# Editing a nanobody against ribonuclease H

The target is ribonuclease H from Idiomarina loihiensis: MSNSKTVHLYTDGSCLGNPGPGGYGAVLEYGKHHKELSQGYRLTTNNRMEMLATIAGLRELKRSCHVILTTDSQYVKQGVEQWMHRWKQNGWRTSARKAVKNKDLWQQLDEEVNRHKVEWKWIKGHSGHKQNERCDELARDAATREPMLEDEGFGGE

The starting binder is a nanobody, numbered sequentially along its chain: EVQLVESGGGQVETGGSLRLSCQASGSTSPLRLMAWFRQRPGKEREFVATIFVKKGSETYGSSVKGRFTISRDNAKSTVYLQMNSLKPEDTAVYYCYAVKGRHISWGQGTQVTVSS

A model of the two together, with the target as the first chain:
Amino acid sequence: MSNSKTVHLYTDGSCLGNPGPGGYGAVLEYGKHHKELSQGYRLTTNNRMEMLATIAGLRELKRSCHVILTTDSQYVKQGVEQWMHRWKQNGWRTSARKAVKNKDLWQQLDEEVNRHKVEWKWIKGHSGHKQNERCDELARDAATREPMLEDEGFGGE
Amino acid sequence: EVQLVESGGGQVETGGSLRLSCQASGSTSPLRLMAWFRQRPGKEREFVATIFVKKGSETYGSSVKGRFTISRDNAKSTVYLQMNSLKPEDTAVYYCYAVKGRHISWGQGTQVTVSS
């Protein structure tokens, strides 16, 4: 009998104009529990909202969990599976010795992923996944609803 | 259901000014936000400015900040875009955008042409 808690985390981001007003949505499920997260940002990008969705979802968990994280974000997948390995070895620099784009969020994501046992589940966008459709709705609504936060790392390149 | 009609577009010389208007009609209460987007020739539609109806907070795209001002007249359900110090790069069709609940409405667009 397993006593480990398996949490399903679903995430999506949205941005009007990209850059522009944006938001993220996340859905957490375990057992019969269901929790939704969302937040709007005044000026941001779609990729940053997709990253923040995963960060916020993982940060909501107060102890180490086994997390099945479902996302359609190719940007997050490539960063986690390929790019971050190299960046952590080279001090978060591109081959041109410039700071990695979105370094602030990549470092936060790395921290949160290391707090949990994360199993990534990649899906295609618009594939009919109910929970991802809900995350899209949350993200779109948050992108047009107060209160809005400032994305402090946006615009710093 | 919200219907949006833009006006105030036209031709202006570099450095000039134009004021766009967008009147919302239909079931306009309560609108959540109103905004301006634009589509430059050969480009995708891009964000210009937004104003939240309740608190009046404003956000601007980087290329227009300091030159453009969004404002509204709540009594008339109208949003304005004051465009100053216009550049040829501002040539575009400008679209009004509004959100009520979960519904998004777009206007038909108004052409702004900035000549050198």
């Amino acid at each position: 009998m397993s006593n480990s808690k398996t949490v399903h985390l679903y995430t999506d981001g949205s941005c009007l104009g990209n850059p522009g007003p944006g938001g993220y949505g996340a859905v957490l499920e375990y057992g019969k529990h269901h929790k939704e997260l969302s937040q709007g940002y005044r000026l941001t990008t779609n990729n940053r909202m997709e990253m923040l969705a995963t960060i916020a979802g993982l940060r909501e968990l107060k102890r180490s969990c086994h997390v099945i994280l479902t996302t359609d974000s190719q940007y997050v997948k490539q960063g986690v599976e390929q790019w971050m390995h190299r960046w952590k070895q080279n001090g978060w620099r591109t081959s041109a010795r410039k700071a990695v784009k979105n370094k602030d969020l990549w470092q936060q994501l790395d921290e949160e992923v290391n707090r949990h046992k994360v199993e990534w589940k990649w899906i295609k966008g618009h594939s009919g996944h109910k929970q991802n459709e809900r995350c899209d709705e949350l993200a779109r609504d948050a992108a047009t609803r107060e209160p809005m936060l400032e994305d402090e790392g946006f615009g710093g390149e | 259901e919200v219907q949006l009609v833009e006006s105030g577009g036209g031709q202006v010389e570099t450095g000039g000014s134009l004021r766009l208007s967008c009147q919302a009609s239909g079931s306009t209460s309560p609108l959540r936000l109103m905004a301006w987007f634009r589509q430059r020739p050969g480009k995708e539609r891009e964000f210009v400015a937004t104003i939240f109806v309740k608190k009046g907070s404003e956000t601007y795209g980087s290329s227009v900040k300091g030159r453009f001002t969004i404002s509204r007249d709540n009594a008339k359900s109208t949003v304005y875009l004051q465009m100053n110090s216009l550049k040829p790069e501002d040539t575009a069709v400008y679209y009004c955008y509004a959100v009520k609940g979960r519904h998004i409405s777009w206007g038909q667009g108004t052409q702004v042409t900035v000549s050198s």

Every structure and binding outcome here comes from computation, not from measurement.

## 1. K54S

K54S is probably a neutral change for binding. The binder's K54, in CDR2, has no steady contact with the target, while serine there forms a hydrogen bond to target E146. The added bond brings no evident advantage, and the starting design remains the incumbent, the best design so far.

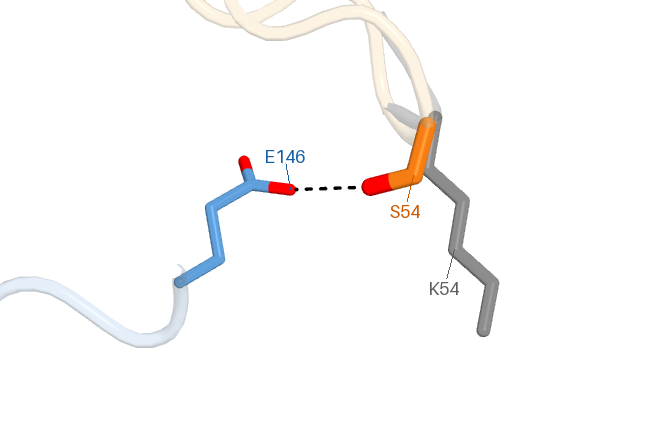
K54S beside target E146, with the old side chain in gray, the new one in orange and the target's residues in blue. The close-ups each come from a single predicted structure, whose polar contacts are dashed; the discussion ignores those that don't recur across predictions.

## 2. R32Y

With R32Y applied, binding is predicted to fall sharply. The binder's R32, in CDR1, makes a salt bridge with target D141 and rests against target R145, despite their shared positive charge. The tyrosine variant has no reliable pose. Trading a flexible, charged chain for a neutral ring plausibly removes an anchor, and the edit is dropped.

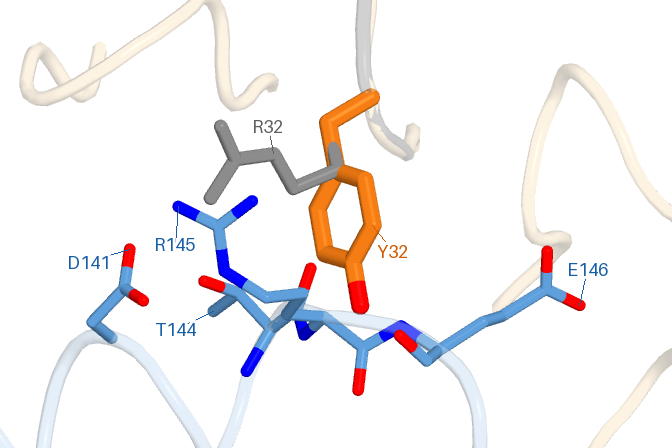
R32Y laid onto the earlier design's pose, with target D141, T144, R145 and E146.

## 3. F52L

Predicted binding by the F52L variant resembles that of the incumbent. The binder's F52, in CDR2, lies against target T144, R145, E146 and M148. The leucine variant sits in a different pose, with L52 meeting target P19 and L43 instead. The tie therefore says little about whether leucine can fill the original site, and F52 stays.

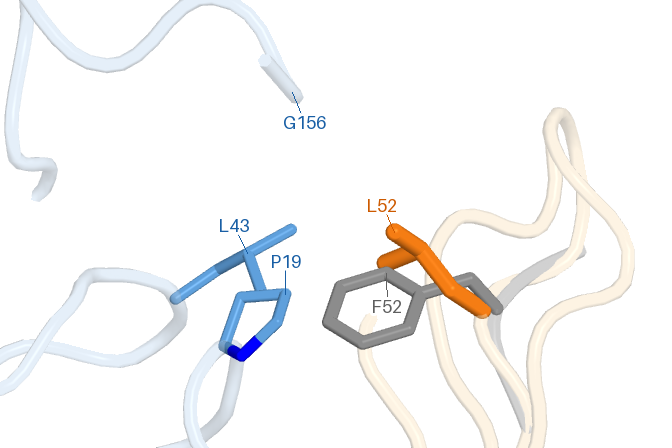
F52L with the old binder laid onto the new pose, showing target P19, L43 and G156.

## 4. R32H

Introduced into this binder, R32H is a large setback for predicted binding. Histidine still leans on target R145 and makes a hydrogen bond to the backbone of target T144, but the salt bridge with D141 is gone. A shorter, mostly uncharged ring seems a poor substitute for arginine, so the incumbent stands.

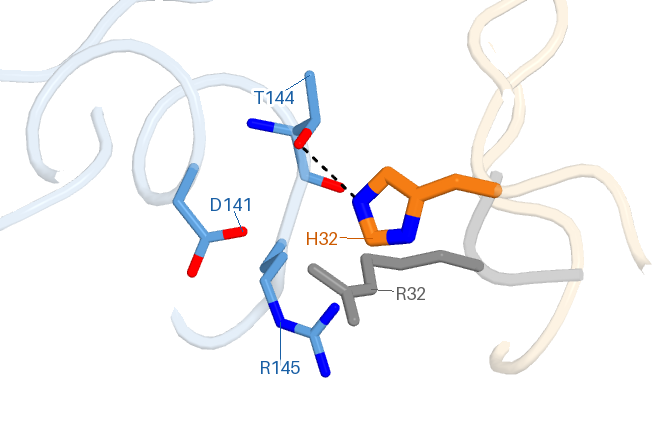
R32H near target D141, T144 and R145.

## 5. S57P

The expected effect of S57P on affinity is strongly detrimental. The binder's S57, in CDR2, forms a hydrogen bond with target E146, whereas the proline variant yields no dependable pose. Proline lacks the hydroxyl and also constrains the backbone, and either could matter. Serine is retained.

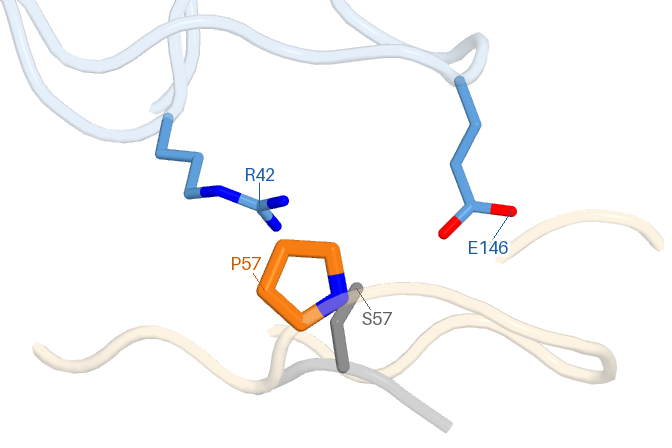
S57P laid onto the earlier design's pose, with target R42 and E146.

## 6. R32N

The R32N variant is predicted to have lower affinity. Asparagine only grazes target T144 and R145 and makes no salt bridge. The binder's R102, in CDR3, now pairs with target D141 instead, but this apparently does not make up for the arginine lost from CDR1. The edit is not kept.

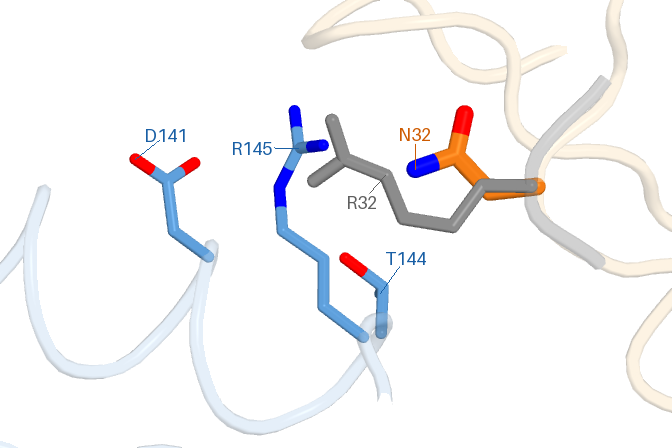
R32N near target D141, T144 and R145.

## 7. S57I

S57I probably makes a much worse binder. Isoleucine cannot offer serine's hydrogen bond to target E146, and this variant has no trustworthy pose either. Taken with the proline result, this suggests that a small polar side chain suits the binder's position 57. The incumbent is unchanged.

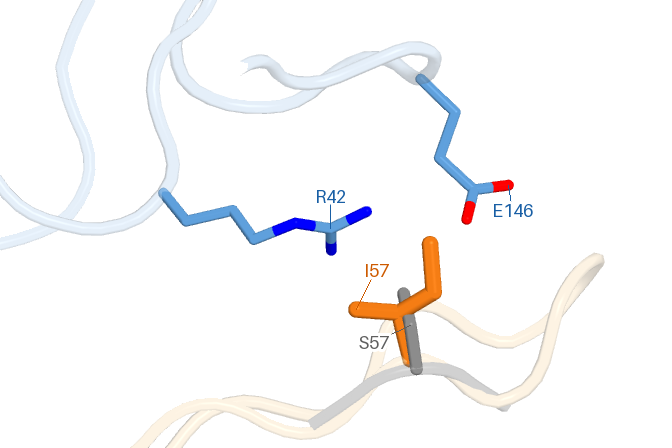
S57I laid onto the earlier design's pose, with target R42 and E146.

## 8. F52N

With F52N in place, modelled binding is greatly reduced. The binder gives up the ring that covers target T144, R145, E146 and M148, and no convincing pose emerges. A small polar amide likely cannot supply the broad nonpolar surface that fits against methionine and the carbon portions of the other residues. Phenylalanine stays.

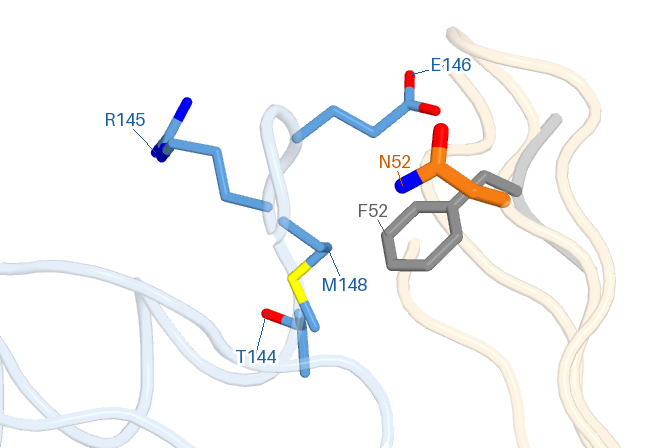
F52N laid onto the earlier design's pose, with target T144, R145, E146 and M148.

## 9. R32Q

Computed binding by the R32Q variant trails that of the incumbent. Glutamine reaches farther than asparagine, yet it too only brushes target T144 and R145. A neutral amide cannot form the salt bridge with target D141, which is the likely cost, and arginine is kept.

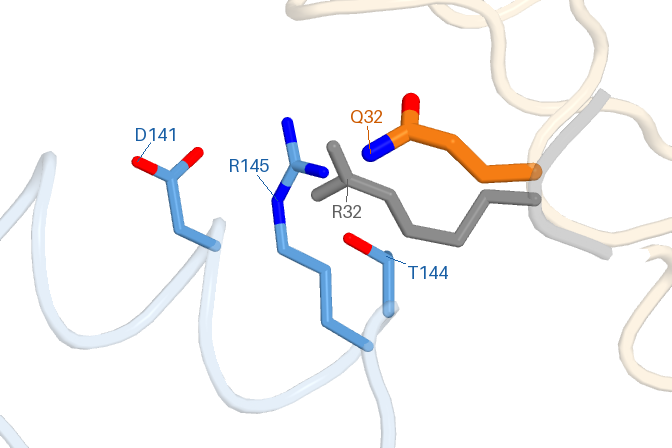
R32Q near target D141, T144 and R145.

## 10. E58T

In this binder, E58T is a predicted improvement for binding. Neither glutamate nor threonine at this CDR2 position touches the target consistently, so the contacts do not explain the gain. Removing a negative charge or favoring the local strand shape might help, though both are guesses. The E58T variant becomes the incumbent.

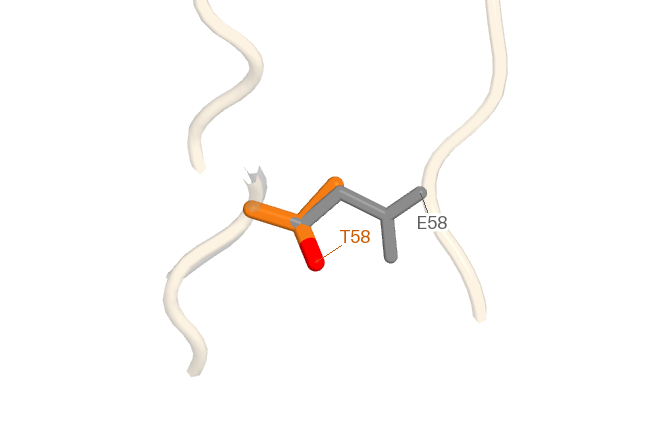
E58T, with no target residue close enough to be drawn.

## 11. R102Y

The effect of R102Y on affinity is expected to be detrimental. The binder's R102 sits near the like-charged target R134. Tyrosine removes that pairing, settles against target D141 and forms a hydrogen bond to target R145. The new contacts look attractive and do not account for the loss. The incumbent keeps R102.

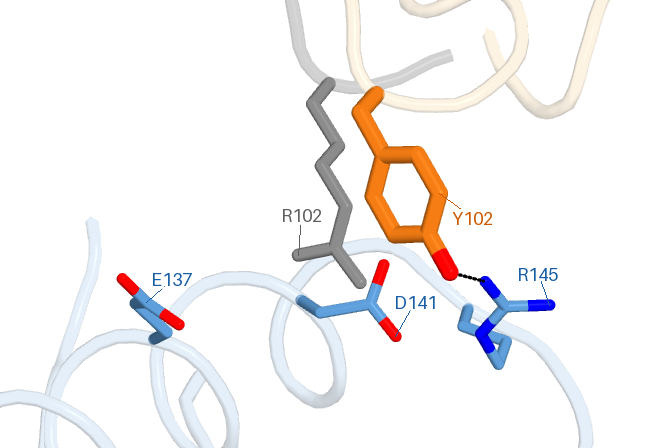
R102Y near target E137, D141 and R145.

## 12. I104S

The I104S variant is predicted to have higher affinity. At this CDR3 position, neither isoleucine nor serine holds a steady contact with the target, so any benefit is presumably indirect. The edit is carried forward, and the incumbent is now E58T/I104S.

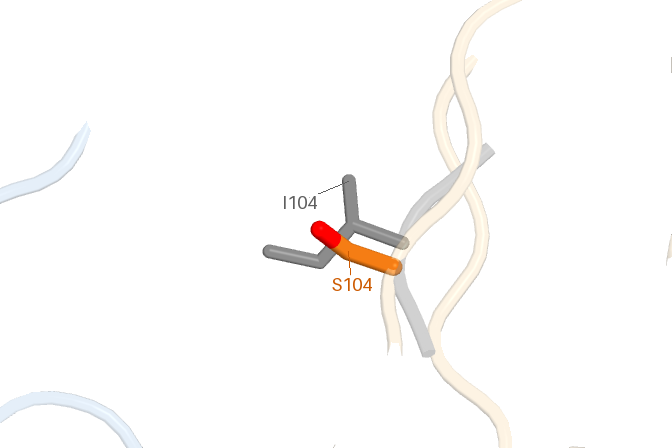
I104S, with no target residue close enough to be drawn.

## 13. K55S

K55S probably makes a better binder. In the incumbent, the binder's K55 in CDR2 makes only glancing contact with target E146. Serine forms a hydrogen bond to that glutamate, while the binder's S57 gives up its own bond to it. A short hydroxyl side chain may meet the carboxylate more readily than a long, mobile lysine does. The incumbent becomes K55S/E58T/I104S.

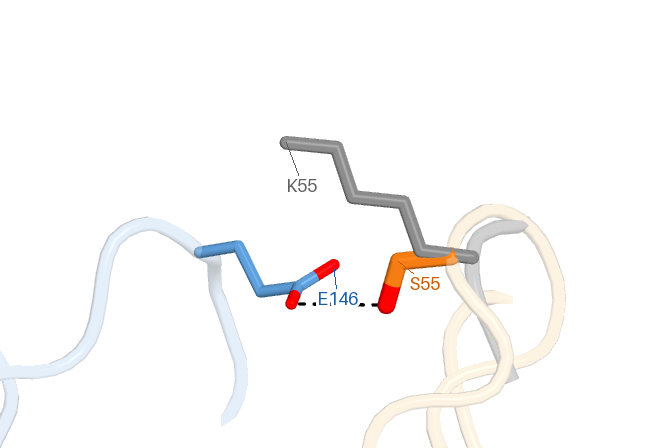
K55S beside target E146.

## 14. F52L

With F52L applied to the current incumbent, predicted binding is greatly reduced. Leucine keeps contact with target T144 and E146 but loses R145 and M148, suggesting that it is too small to span the patch. The same edit tied in variant 3, but that was in a different background and with a changed pose. F52 stays.

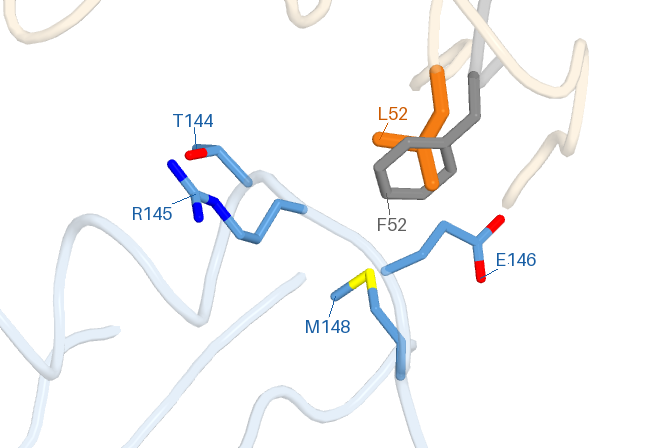
F52L near target T144, R145, E146 and M148.

## 15. S55D

Modelled binding by the S55D variant falls behind that of the incumbent. Serine's hydrogen bond to target E146 gives way to a negative charge next to that same glutamate, and the binder's F52 also loses contact with target R145. Repulsion may be unsettling CDR2. The edit is discarded.

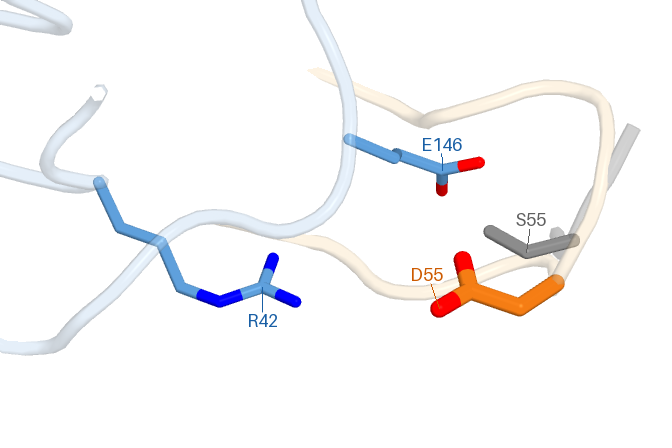
S55D near target R42 and E146.

## 16. S55T

Introduced here, S55T is a neutral change for predicted binding. Threonine preserves the hydrogen bond to target E146 and also nestles against that residue. The hydroxyl appears to be what counts, with the extra methyl tolerated but adding little. The incumbent keeps serine.

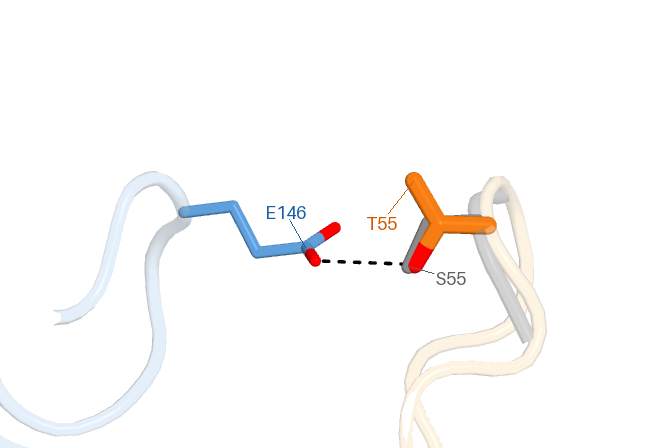
S55T beside target E146.

## 17. R32L

The expected effect of R32L on affinity is detrimental. In the incumbent, the binder's R32 makes a salt bridge with target D141, forms hydrogen bonds to the D141 backbone and to T144, and lies along T144 and R145. Leucine retains only the contact with R145. Nonpolar contact alone seems unable to replace those polar interactions, so arginine stays.

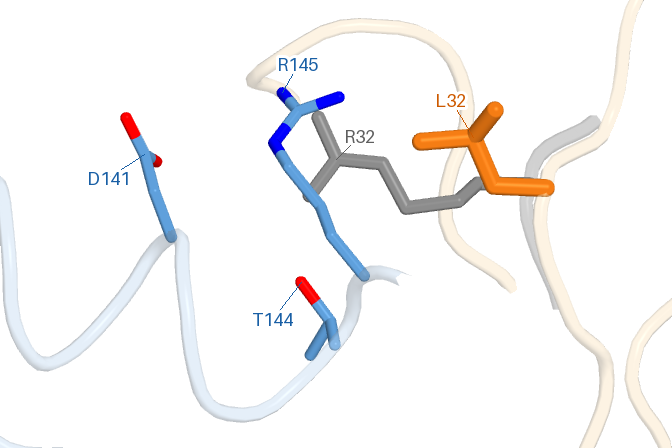
R32L near target D141, T144 and R145.

## What this target wants from a binder

The best design overall is K55S/E58T/I104S, which has a confidently modelled interface and is predicted to bind far better than the start: EVQLVESGGGQVETGGSLRLSCQASGSTSPLRLMAWFRQRPGKEREFVATIFVKSGSTTYGSSVKGRFTISRDNAKSTVYLQMNSLKPEDTAVYYCYAVKGRHSSWGQGTQVTVSS

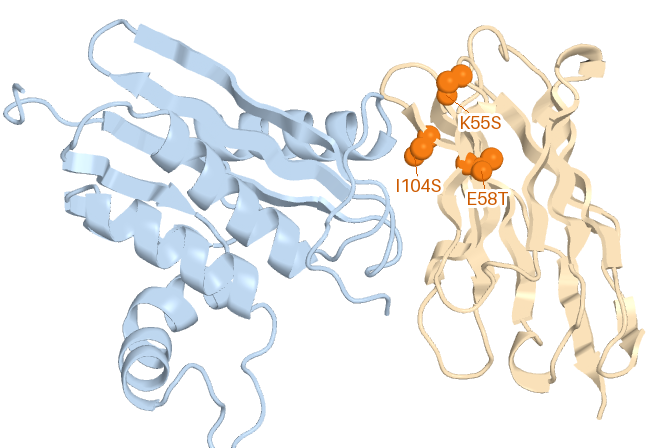
The whole final complex, with the target in pale blue, the binder in pale orange and the side chains that differ from the start as orange spheres.

The predictions favor arginine at binder position 32, where a long, positive side chain can pair with target D141 and lie along T144 and R145. Every replacement tried fares worse, the rings of tyrosine and histidine most of all. At binder position 52 they favor phenylalanine, broad enough to cover target T144, R145, E146 and M148. Asparagine does poorly there, and leucine ties only in the starting background with another pose.

Nearby in CDR2, the predictions favor small hydroxyl side chains. Serine or threonine at binder position 55 bonds to target E146, while aspartate is best avoided. The binder's S57, which ends up bonded to target R42 alongside the binder's T59, tolerates neither proline nor isoleucine.

The rest of the modelled interface is untested by edits. The binder's F37 and Y97 rest on target L16, its F47 on target G20, P21 and L43, and its L33 and V99 on target T144.

Finally, the predictions favor the binder's T58 and S104, although neither steadily touches the target, and prefer its R102 to tyrosine despite a nearby like charge. An added contact, as with K54S or R102Y, is not by itself a reason to expect tighter binding.